Engineer: What surface of the target does this binder cover?

Analyst: It covers an exposed strand and the neighbouring helix of an SRPBCC domain-containing protein. The binder, a 92-residue miniprotein, pairs its first strand with that strand and rests its sheet against the helix. All structures and outcomes here are computed predictions, untested by experiment.

Engineer: The target sequence is: MLPAASPLAFEAFTDPNQLRRWWGPEGFTIPSLEFDPRVGESYRIKMQPPEGEAFYLTGEFREVDPPNRLAYTFRWEDPDPDDVETMVELSFRDLGGSTEVVFAQGPFKTEARHELHRDGRTDTFNKLEDQLSAQS

The starting binder is: MKKKKYLYYVEISFRHKDGLIMAQAWYYKDEDGKAVPLKYFVYVKSKKDDDDKDFKKYYEEEYDLDDSDEFFSFEDILDFLRKFIEFLIKKQ

Co-folded model of the target and the binder:
Amino acid sequence: MLPAASPLAFEAFTDPNQLRRWWGPEGFTIPSLEFDPRVGESYRIKMQPPEGEAFYLTGEFREVDPPNRLAYTFRWEDPDPDDVETMVELSFRDLGGSTEVVFAQGPFKTEARHELHRDGRTDTFNKLEDQLSAQS
Amino acid sequence: MKKKKYLYYVEISFRHKDGLIMAQAWYYKDEDGKAVPLKYFVYVKSKKDDDDKDFKKYYEEEYDLDDSDEFFSFEDILDFLRKFIEFLIKKQ
């Protein structure tokens, strides 16, 4: 759950200026970001790990229903052989000053690819929660 | 039995005290597109732990479909995760 009402929580996931501050594992930065959350639009995120070369994530928005729901496809531009395109689905439920965020993603071809995405999300959620707490 | 099953996951995360609680269910979709749970996880990551920045596995349970004639909906999976989080918060 996030310490913000659902419109603010939703905005943190859809405003590119906010995404740049919190998205990604600890130590990663976002050197460039094309992110206009409208159904049918593509997005492209350049991720820079603390060591190594940058890479790109891309997809298309499939559902944008503020402040309740966001869905988009997700793929690596230079995928691992086990990577497939996934769908990310977010649902936001207002709980009176806080928001429950339900995050779903799949399909994953292997447990290893699934676990890689999960591990990156843990750091990301901590950064997001800290950002929203500072804004309140 | 021998077909590959692609994995999905659903997750609810919650800040409690000095830690982040992440409750997950892993599932696949059957021929009709219904979610079928496989495993449940709850992870806790301490915000103050200088030496351990990974989630610690707190609880793991594998859901066994052969012991149940009931199919769970996606909402049933979410309700289980919510109840599990509430249980863990009360123990704190």
């Amino acid at each position: 759950m996030l310490p913000a009402a659902s419109p603010l929580a939703f905005e943190a996931f859809t405003d590119p200026n906010q995404l740049r501050r919190w998205w990604g594992p600890e130590g990663f930065t976002i050197p460039s970001l094309e992110f206009d959350p409208r159904v049918g639009e593509s997005y492209r995120i350049k991720m820079q790990p603390p060591e190594g070369e940058a890479f790109y994530l891309t997809g298309e928005f499939r559902e944008v229903d503020p402040p309740n729901r966001l869905a988009y496809t997700f793929r690596w531009e230079d995928p691992d052989p086990d990577d497939v395109e996934t769908m990310v689905e977010l649902s936001f439920r207002d709980l009176g000053g806080s928001t429950e965020v339900v995050f779903a993603q799949g399909p994953f071809k292997t447990e290893a690819r699934h676990e890689l995405h999960r591990d990156g999300r843990t750091d990301t959620f901590n950064k997001l929660e800290d950002q929203l707490s500072a804004q309140s | 039995m021998k077909k590959k099953k692609y994995l999905y996951y659903v997750e609810i995360s919650f800040r409690h005290k000095d830690g982040l609680i992440m409750a997950q269910a892993w599932y696949y979709k059957d021929e009709d597109g219904k979610a079928v749970p496989l495993k449940y996880f709850v992870y806790v990551k301490s915000k103050k732990d200088d030496d351990d920045k990974d989630f610690k596995k707190y609880y793991e349970e594998e859901y066994d479909l052969d012991d149940s004639d009931e199919f769970f909906s996606f909402e049933d999976i979410l309700d289980f995760l919510r109840k599990f989080i509430e249980f863990l918060i009360k123990k704190q």

Each trial changes the incumbent, the best design so far. I claim that the R82K variant and the starting design bind about equally. True or false?

Analyst: False; the variant is predicted to bind worse. R82, on the binder's helix, forms a salt bridge with target E100 near the like-charged R93. Lysine keeps the charge but may not match arginine's reach and hydrogen bonding. The variant's placement is too uncertain to tell.

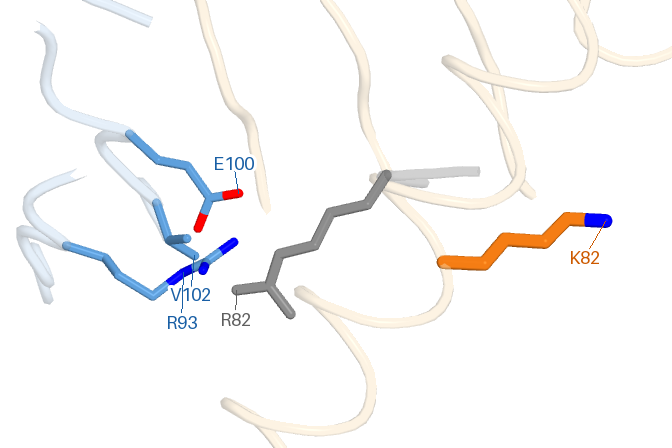
R82K laid onto the earlier pose, with the old side chain gray, the new one orange and target R93, E100 and V102 blue. These views use one predicted model apiece and draw its polar contacts as dashes; the text goes by what most predictions agree on, which may be fewer bonds.

Engineer: Is L7E/E11K/K53R an upgrade or a downgrade?

Analyst: A large predicted downgrade, with no reliable docking. Binder loop residue L7 lies against target E111, and E11, on the first strand, pairs with target R121. Both changes would put like charges together, though neither is tested alone. K53, in a loop, has no steady contact to lose.

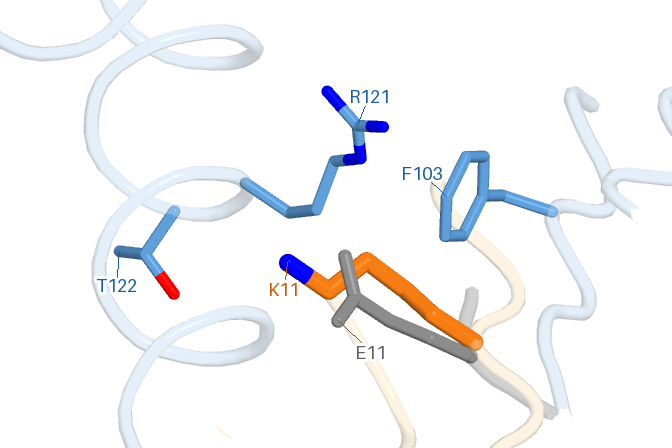
E11K with target F103, R121 and T122.

Engineer: Tell me whether Y27R affects binding.

Analyst: It seems to: predicted binding weakens sharply, and the pose becomes uncertain. Y27, on the binder's second strand, only grazes target A104, so its contacts don't explain this. Perhaps the ring supports the binder's own fold.

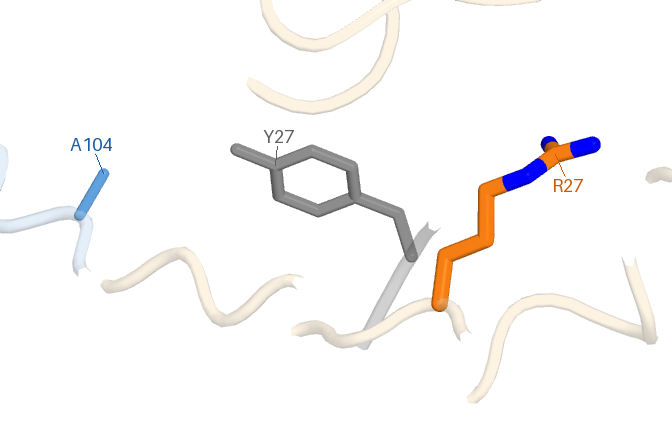
Y27R with target A104.

Engineer: Is Y8L worse at binding than the incumbent?

Analyst: Yes, it is predicted to be far worse. Y8, at the start of the binder's first strand, rests on target G106 and P107. Flat rings stack well on glycine and proline, and branched leucine may fit poorly there, although the variant gives no dependable structure to inspect.

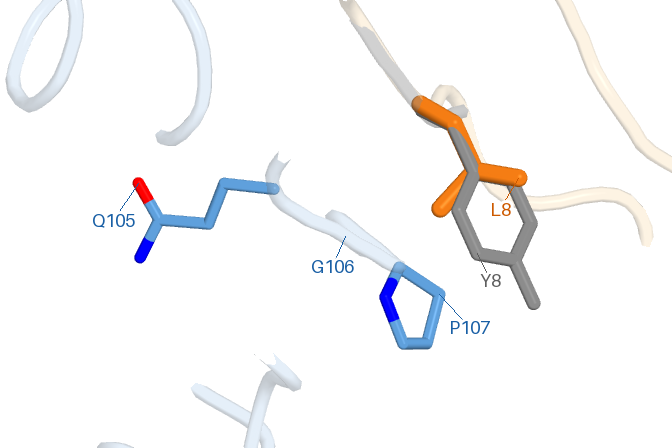
Y8L with target Q105, G106 and P107.

Engineer: How does E11Q/F55L/L78F change affinity?

Analyst: It probably lowers it, and the predicted placement is unreliable. Glutamine cannot keep the salt bridge to target R121. The binder's loop also loses the ring that touches T122, while its helix gains bulk where L78 meets V102. Any of these could contribute.

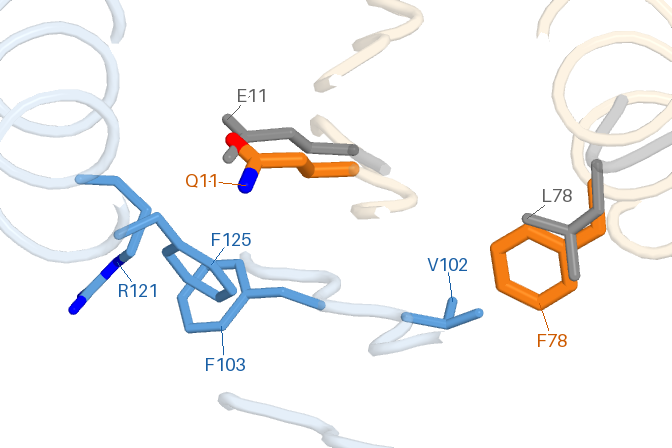
E11Q and L78F with target V102, F103, R121 and F125.

Engineer: Does K47R give better affinity than the incumbent has?

Analyst: No, predicted affinity is about equal. Either side chain reaches from this binder loop to form a salt bridge with target D130, so a positive charge seems to serve in both forms. Binder W26 adds contact with R118, without evident benefit. K47 stays.

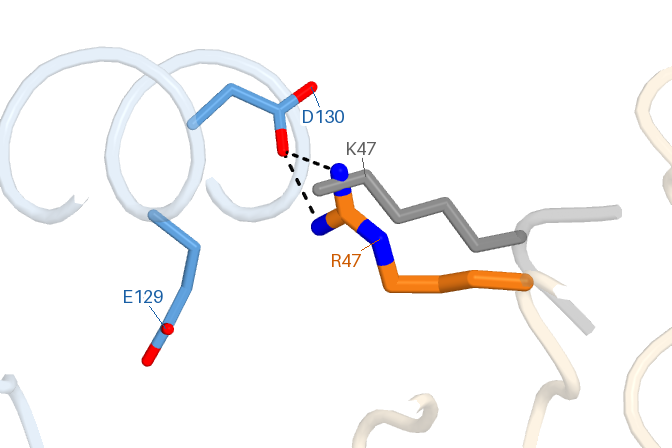
K47R with target E129 and D130.

Engineer: The E11P/M22I/R82Y variant binds about as well as the incumbent. True or false?

Analyst: False; it is predicted to bind far worse, with no trustworthy pose. Binder E11 hydrogen-bonds through its backbone to target F103, and proline lacks the amide hydrogen that strand pairing uses. The salt bridges to R121 and E100 also become impossible. M22, on the second strand, only brushes T122. Proline is a plausible culprit, but it isn't isolated.

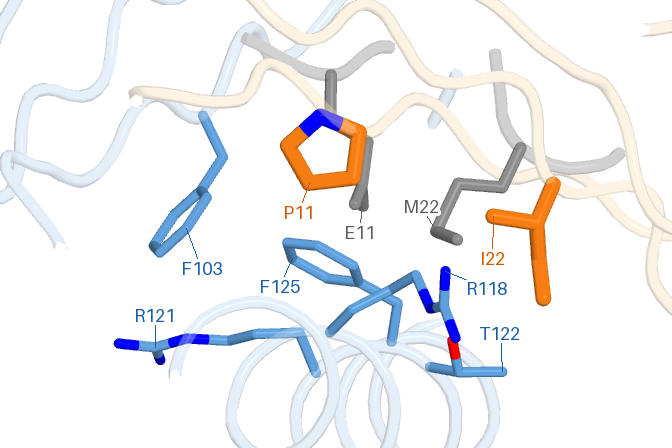
E11P and M22I with target F103, R118, R121, T122 and F125.

Engineer: Would F55S be an upgrade or a downgrade?

Analyst: Neither; the prediction is a sideways move. Serine gives up the loop's contact with target T122. Meanwhile binder F41 meets R118, and Y43 loses its hydrogen bond to that arginine. The ring looks dispensable in this design, but the incumbent stands.

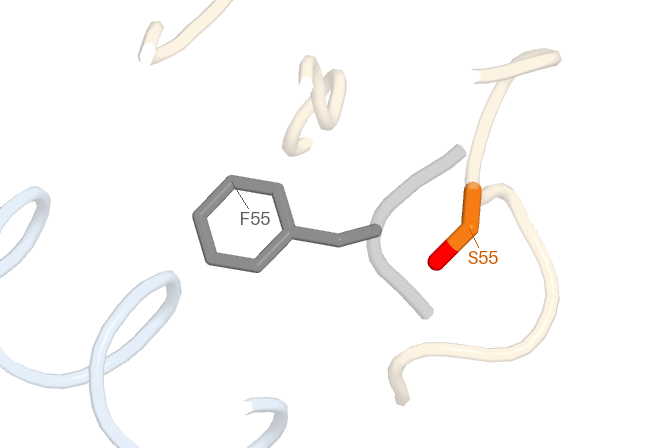
F55S, with the old binder laid onto the new pose and no target residue close enough to draw.

Engineer: Does W26E have any effect on binding?

Analyst: It seems to: predicted binding improves. W26, on the binder's second strand, covers target E111, H114 and E115 and hydrogen-bonds to H114. Glutamate keeps only contact with E111, a like charge. Binder L7 gains T110, while Y9 loses side-chain contacts with F103 and Q105. These contacts don't explain the gain, though an acid may suit the nearby target R118. This variant becomes the incumbent.

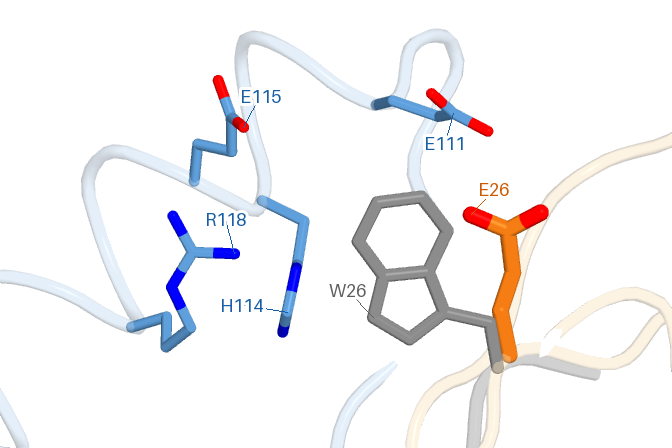
W26E with target E111, H114, E115 and R118.

Engineer: Is Y9T/E11F/S13I worse at binding than this incumbent?

Analyst: No, it is predicted to be better. All three lie on the side of the binder's first strand that faces the target helix. T9 keeps the backbone bond to target Q105 and contact with H114, while trading contact with F108 for Q105. F11 keeps the backbone bond to F103 and exchanges a salt bridge for packing against F103, R121 and F125. I13 touches F125 and bonds through its backbone to V101, whereas serine bonded to M1.

The pose shifts, and binder F14 moves from M1 to L95 and S98. I infer that longer strand pairing and a buried nonpolar patch outweigh the lost charge pair, though no single change can be credited. All three are carried forward.

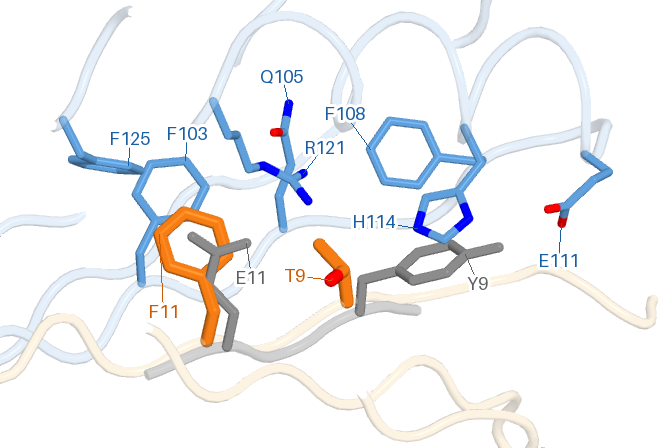
Y9T and E11F with target F103, Q105, H114, R121 and F125.

Engineer: What does Y43F do to affinity?

Analyst: It probably leaves it unchanged in the model. By now Y43, on the binder's third strand, has no steady target contact, and neither does phenylalanine, so the hydroxyl seems unimportant. Binder Q24 gains a hydrogen bond to R121, while R15 loses one to S133 and M22 leaves F125. Y43 stays.

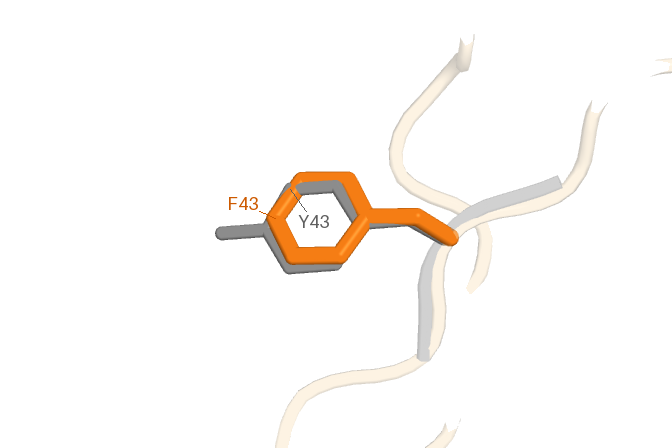
Y43F, with no target residue near enough to draw.

Engineer: Does I12V/K45Y/F74Y give better affinity?

Analyst: No, poorer predicted affinity. On the binder's first strand, valine still touches target E100, and Y74 on its helix skims V102 and A104, which F74 did not steadily reach. On the third strand, tyrosine loses K45's hydrogen bond to N126. Binder K39 also loses its salt bridge to E111. Those polar losses may matter, but this trial cannot separate the causes.

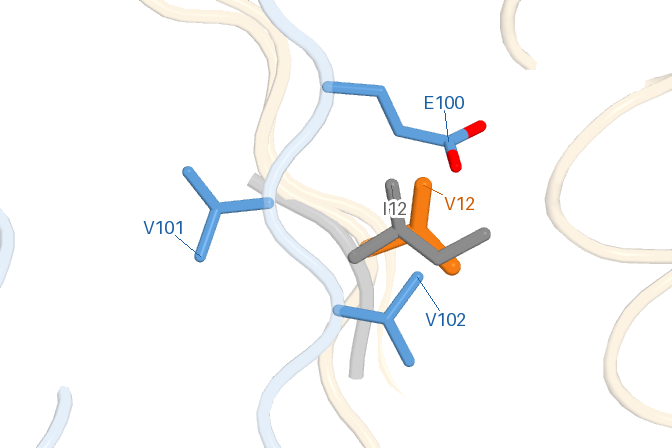
I12V with target E100, V101 and V102.

Engineer: D54G leaves binding about the same. True or false?

Analyst: False; the variant is predicted to bind worse. Binder D54 makes only glancing contact with target N126. Glycine makes none, and binder R15 loses its packing against E129. So little is lost directly that a looser loop may be the explanation.

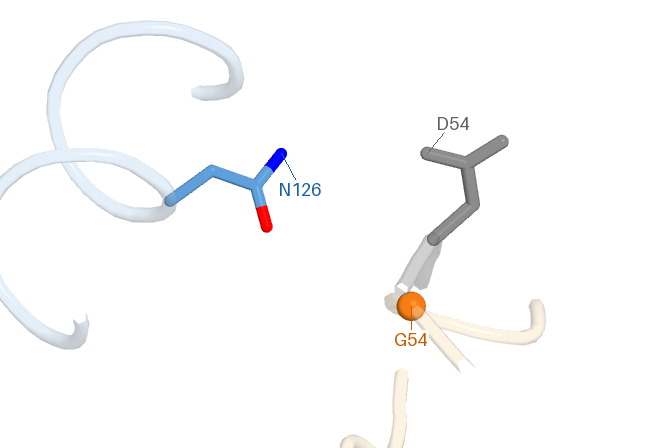
D54G with target N126.

Engineer: For binding, is Y6G/S46V/F74Y an upgrade or a downgrade?

Analyst: A predicted downgrade. Binder loop residue Y6 lies on target P107, while glycine only grazes P107 and F108. Position 46, on the third strand, has no steady contact either way, and Y74 again skims V102 and A104. New contacts elsewhere, including a hydrogen bond from binder H16 to S98, don't compensate. Losing the ring on proline is a plausible cause, but F74Y appears in an earlier weaker variant too.

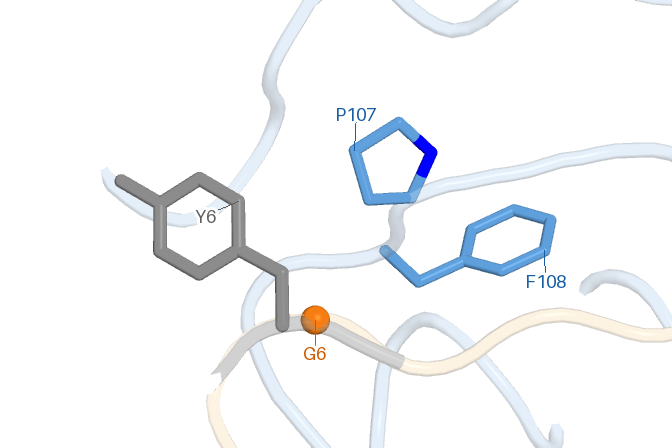
Y6G with target P107 and F108.

Engineer: Tell me whether I12V/F14R/Y40I affects binding.

Analyst: It doesn't appear to in the predictions. On the binder's first strand, V12 touches target E100 and V102. R14 keeps phenylalanine's contacts with L95, S98 and E100 and adds a hydrogen bond to S98, suggesting that a long polar side chain can do the ring's job. Position 40, on the third strand, has no steady contact before or after. None of these changes is kept.

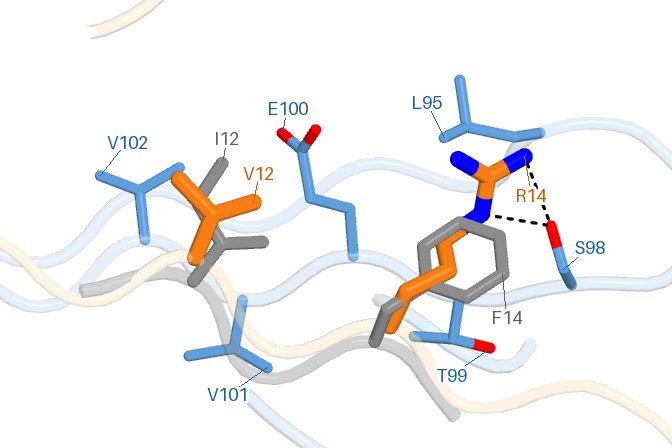
F14R and I12V with target L95, S98, E100 and V102.

Engineer: Is K45Y alone worse than the incumbent?

Analyst: Yes, it is predicted to be worse. The hydrogen bond to target N126 disappears, as does the salt bridge between binder K39 and E111. This change alone is enough to do harm, so it could account for the earlier three-change result. A flexible lysine probably reaches the asparagine more easily than a rigid ring can.

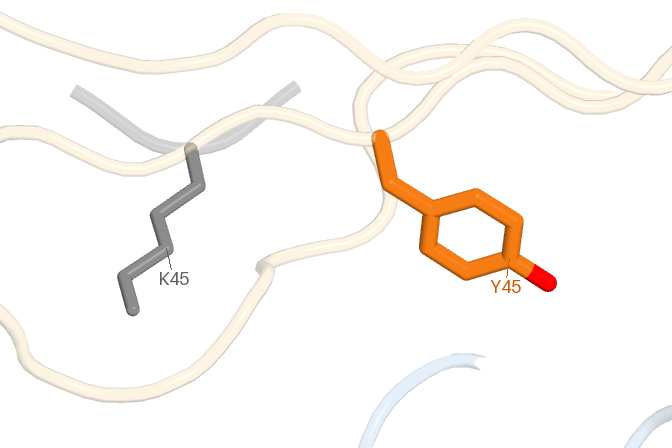
K45Y, with the old binder laid onto the new pose and no target residue within drawing range.

Engineer: How does K45V change affinity?

Analyst: It probably lowers it, and the predicted drop is large. Valine touches target N126 but cannot hydrogen-bond through its side chain. Binder K39 again loses E111, and R15 loses packing against E129. Both replacements suggest that lysine's polar tip or charge matters more than mere contact.

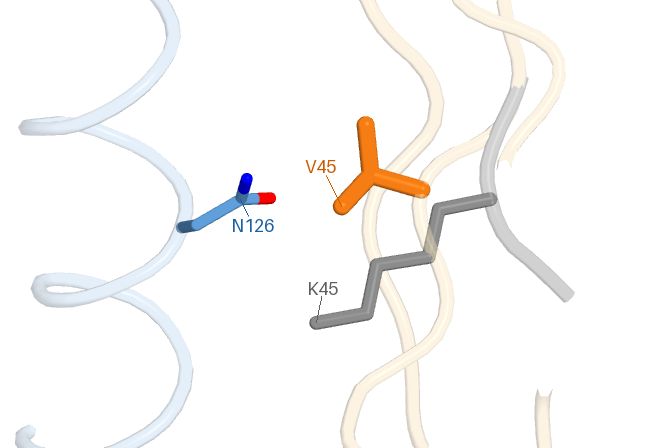
K45V with target N126.

Engineer: Does F11Q/E26Y/R82L improve on the incumbent's affinity?

Analyst: No, predicted affinity is far poorer, and the binder cannot be placed reliably. Glutamine removes the ring from target F103, R121 and F125. In the incumbent, binder E26 touches H114 and forms a salt bridge with R118, which tyrosine cannot make. Leucine likewise cannot pair with E100. Their shares of the loss are unknown.

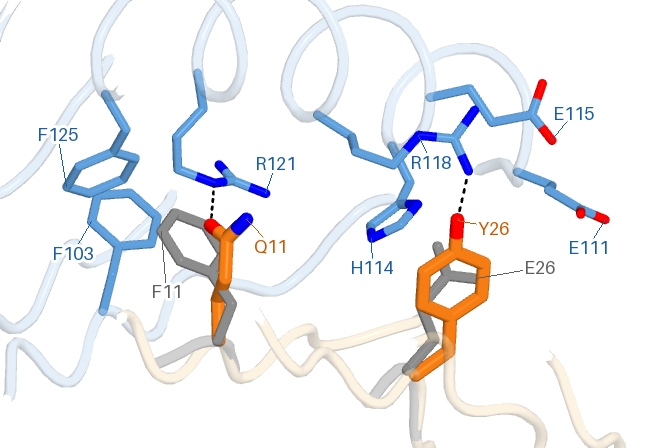
F11Q and E26Y with target F103, H114, R118, R121 and F125.

Engineer: Y8M/F11K/L78A binds about as well as the incumbent. True or false?

Analyst: False; it is predicted to bind far worse, again without a dependable pose. Methionine replaces the ring on target G106 and P107, lysine brings positive charge toward R121 and a nonpolar patch, and alanine shortens the side chain touching V102. Each could hurt.

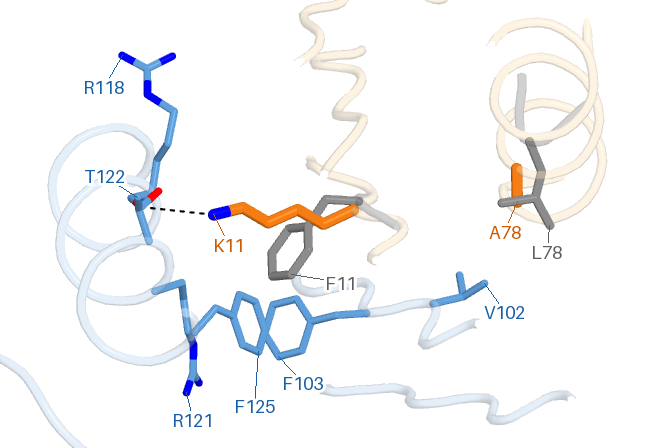
F11K and L78A with target V102, F103, R121 and F125.

Engineer: Which design comes out best overall?

Analyst: The one carrying Y9T/E11F/S13I/W26E. It is predicted to bind far better than the start, and its interface is modelled with confidence. Its sequence is: MKKKKYLYTVFIIFRHKDGLIMAQAEYYKDEDGKAVPLKYFVYVKSKKDDDDKDFKKYYEEEYDLDDSDEFFSFEDILDFLRKFIEFLIKKQ

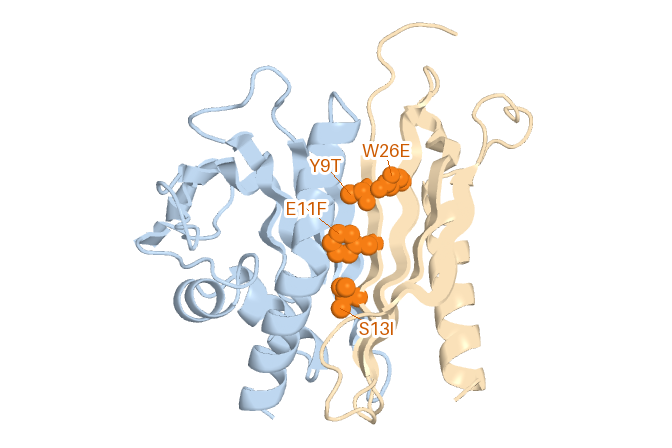
The final complex, with the target pale blue, the binder pale orange and side chains that differ from the start as orange spheres.

Engineer: So what does this target want from a binder?

Analyst: The predictions favor a strand whose backbone pairs with target T99, V101, F103 and Q105. Along it, they favor binder T9, F11 and I13 as a set, with the two nonpolar side chains covering target F125 and the ring also meeting F103 and R121. They favor an aromatic at binder position 8 over G106 and P107, and possibly another at 6. L78 supplies nonpolar contact with V102, though it is never changed alone.

Around that core, they favor glutamate over tryptophan at binder position 26 near R118, lysine at 45 for N126, and arginine at 82 for E100. Positions 14 and 43 look more tolerant. The changes to avoid are arginine at 27, glycine at 54 and, on evidence from combined changes only, proline or positive charge at 11.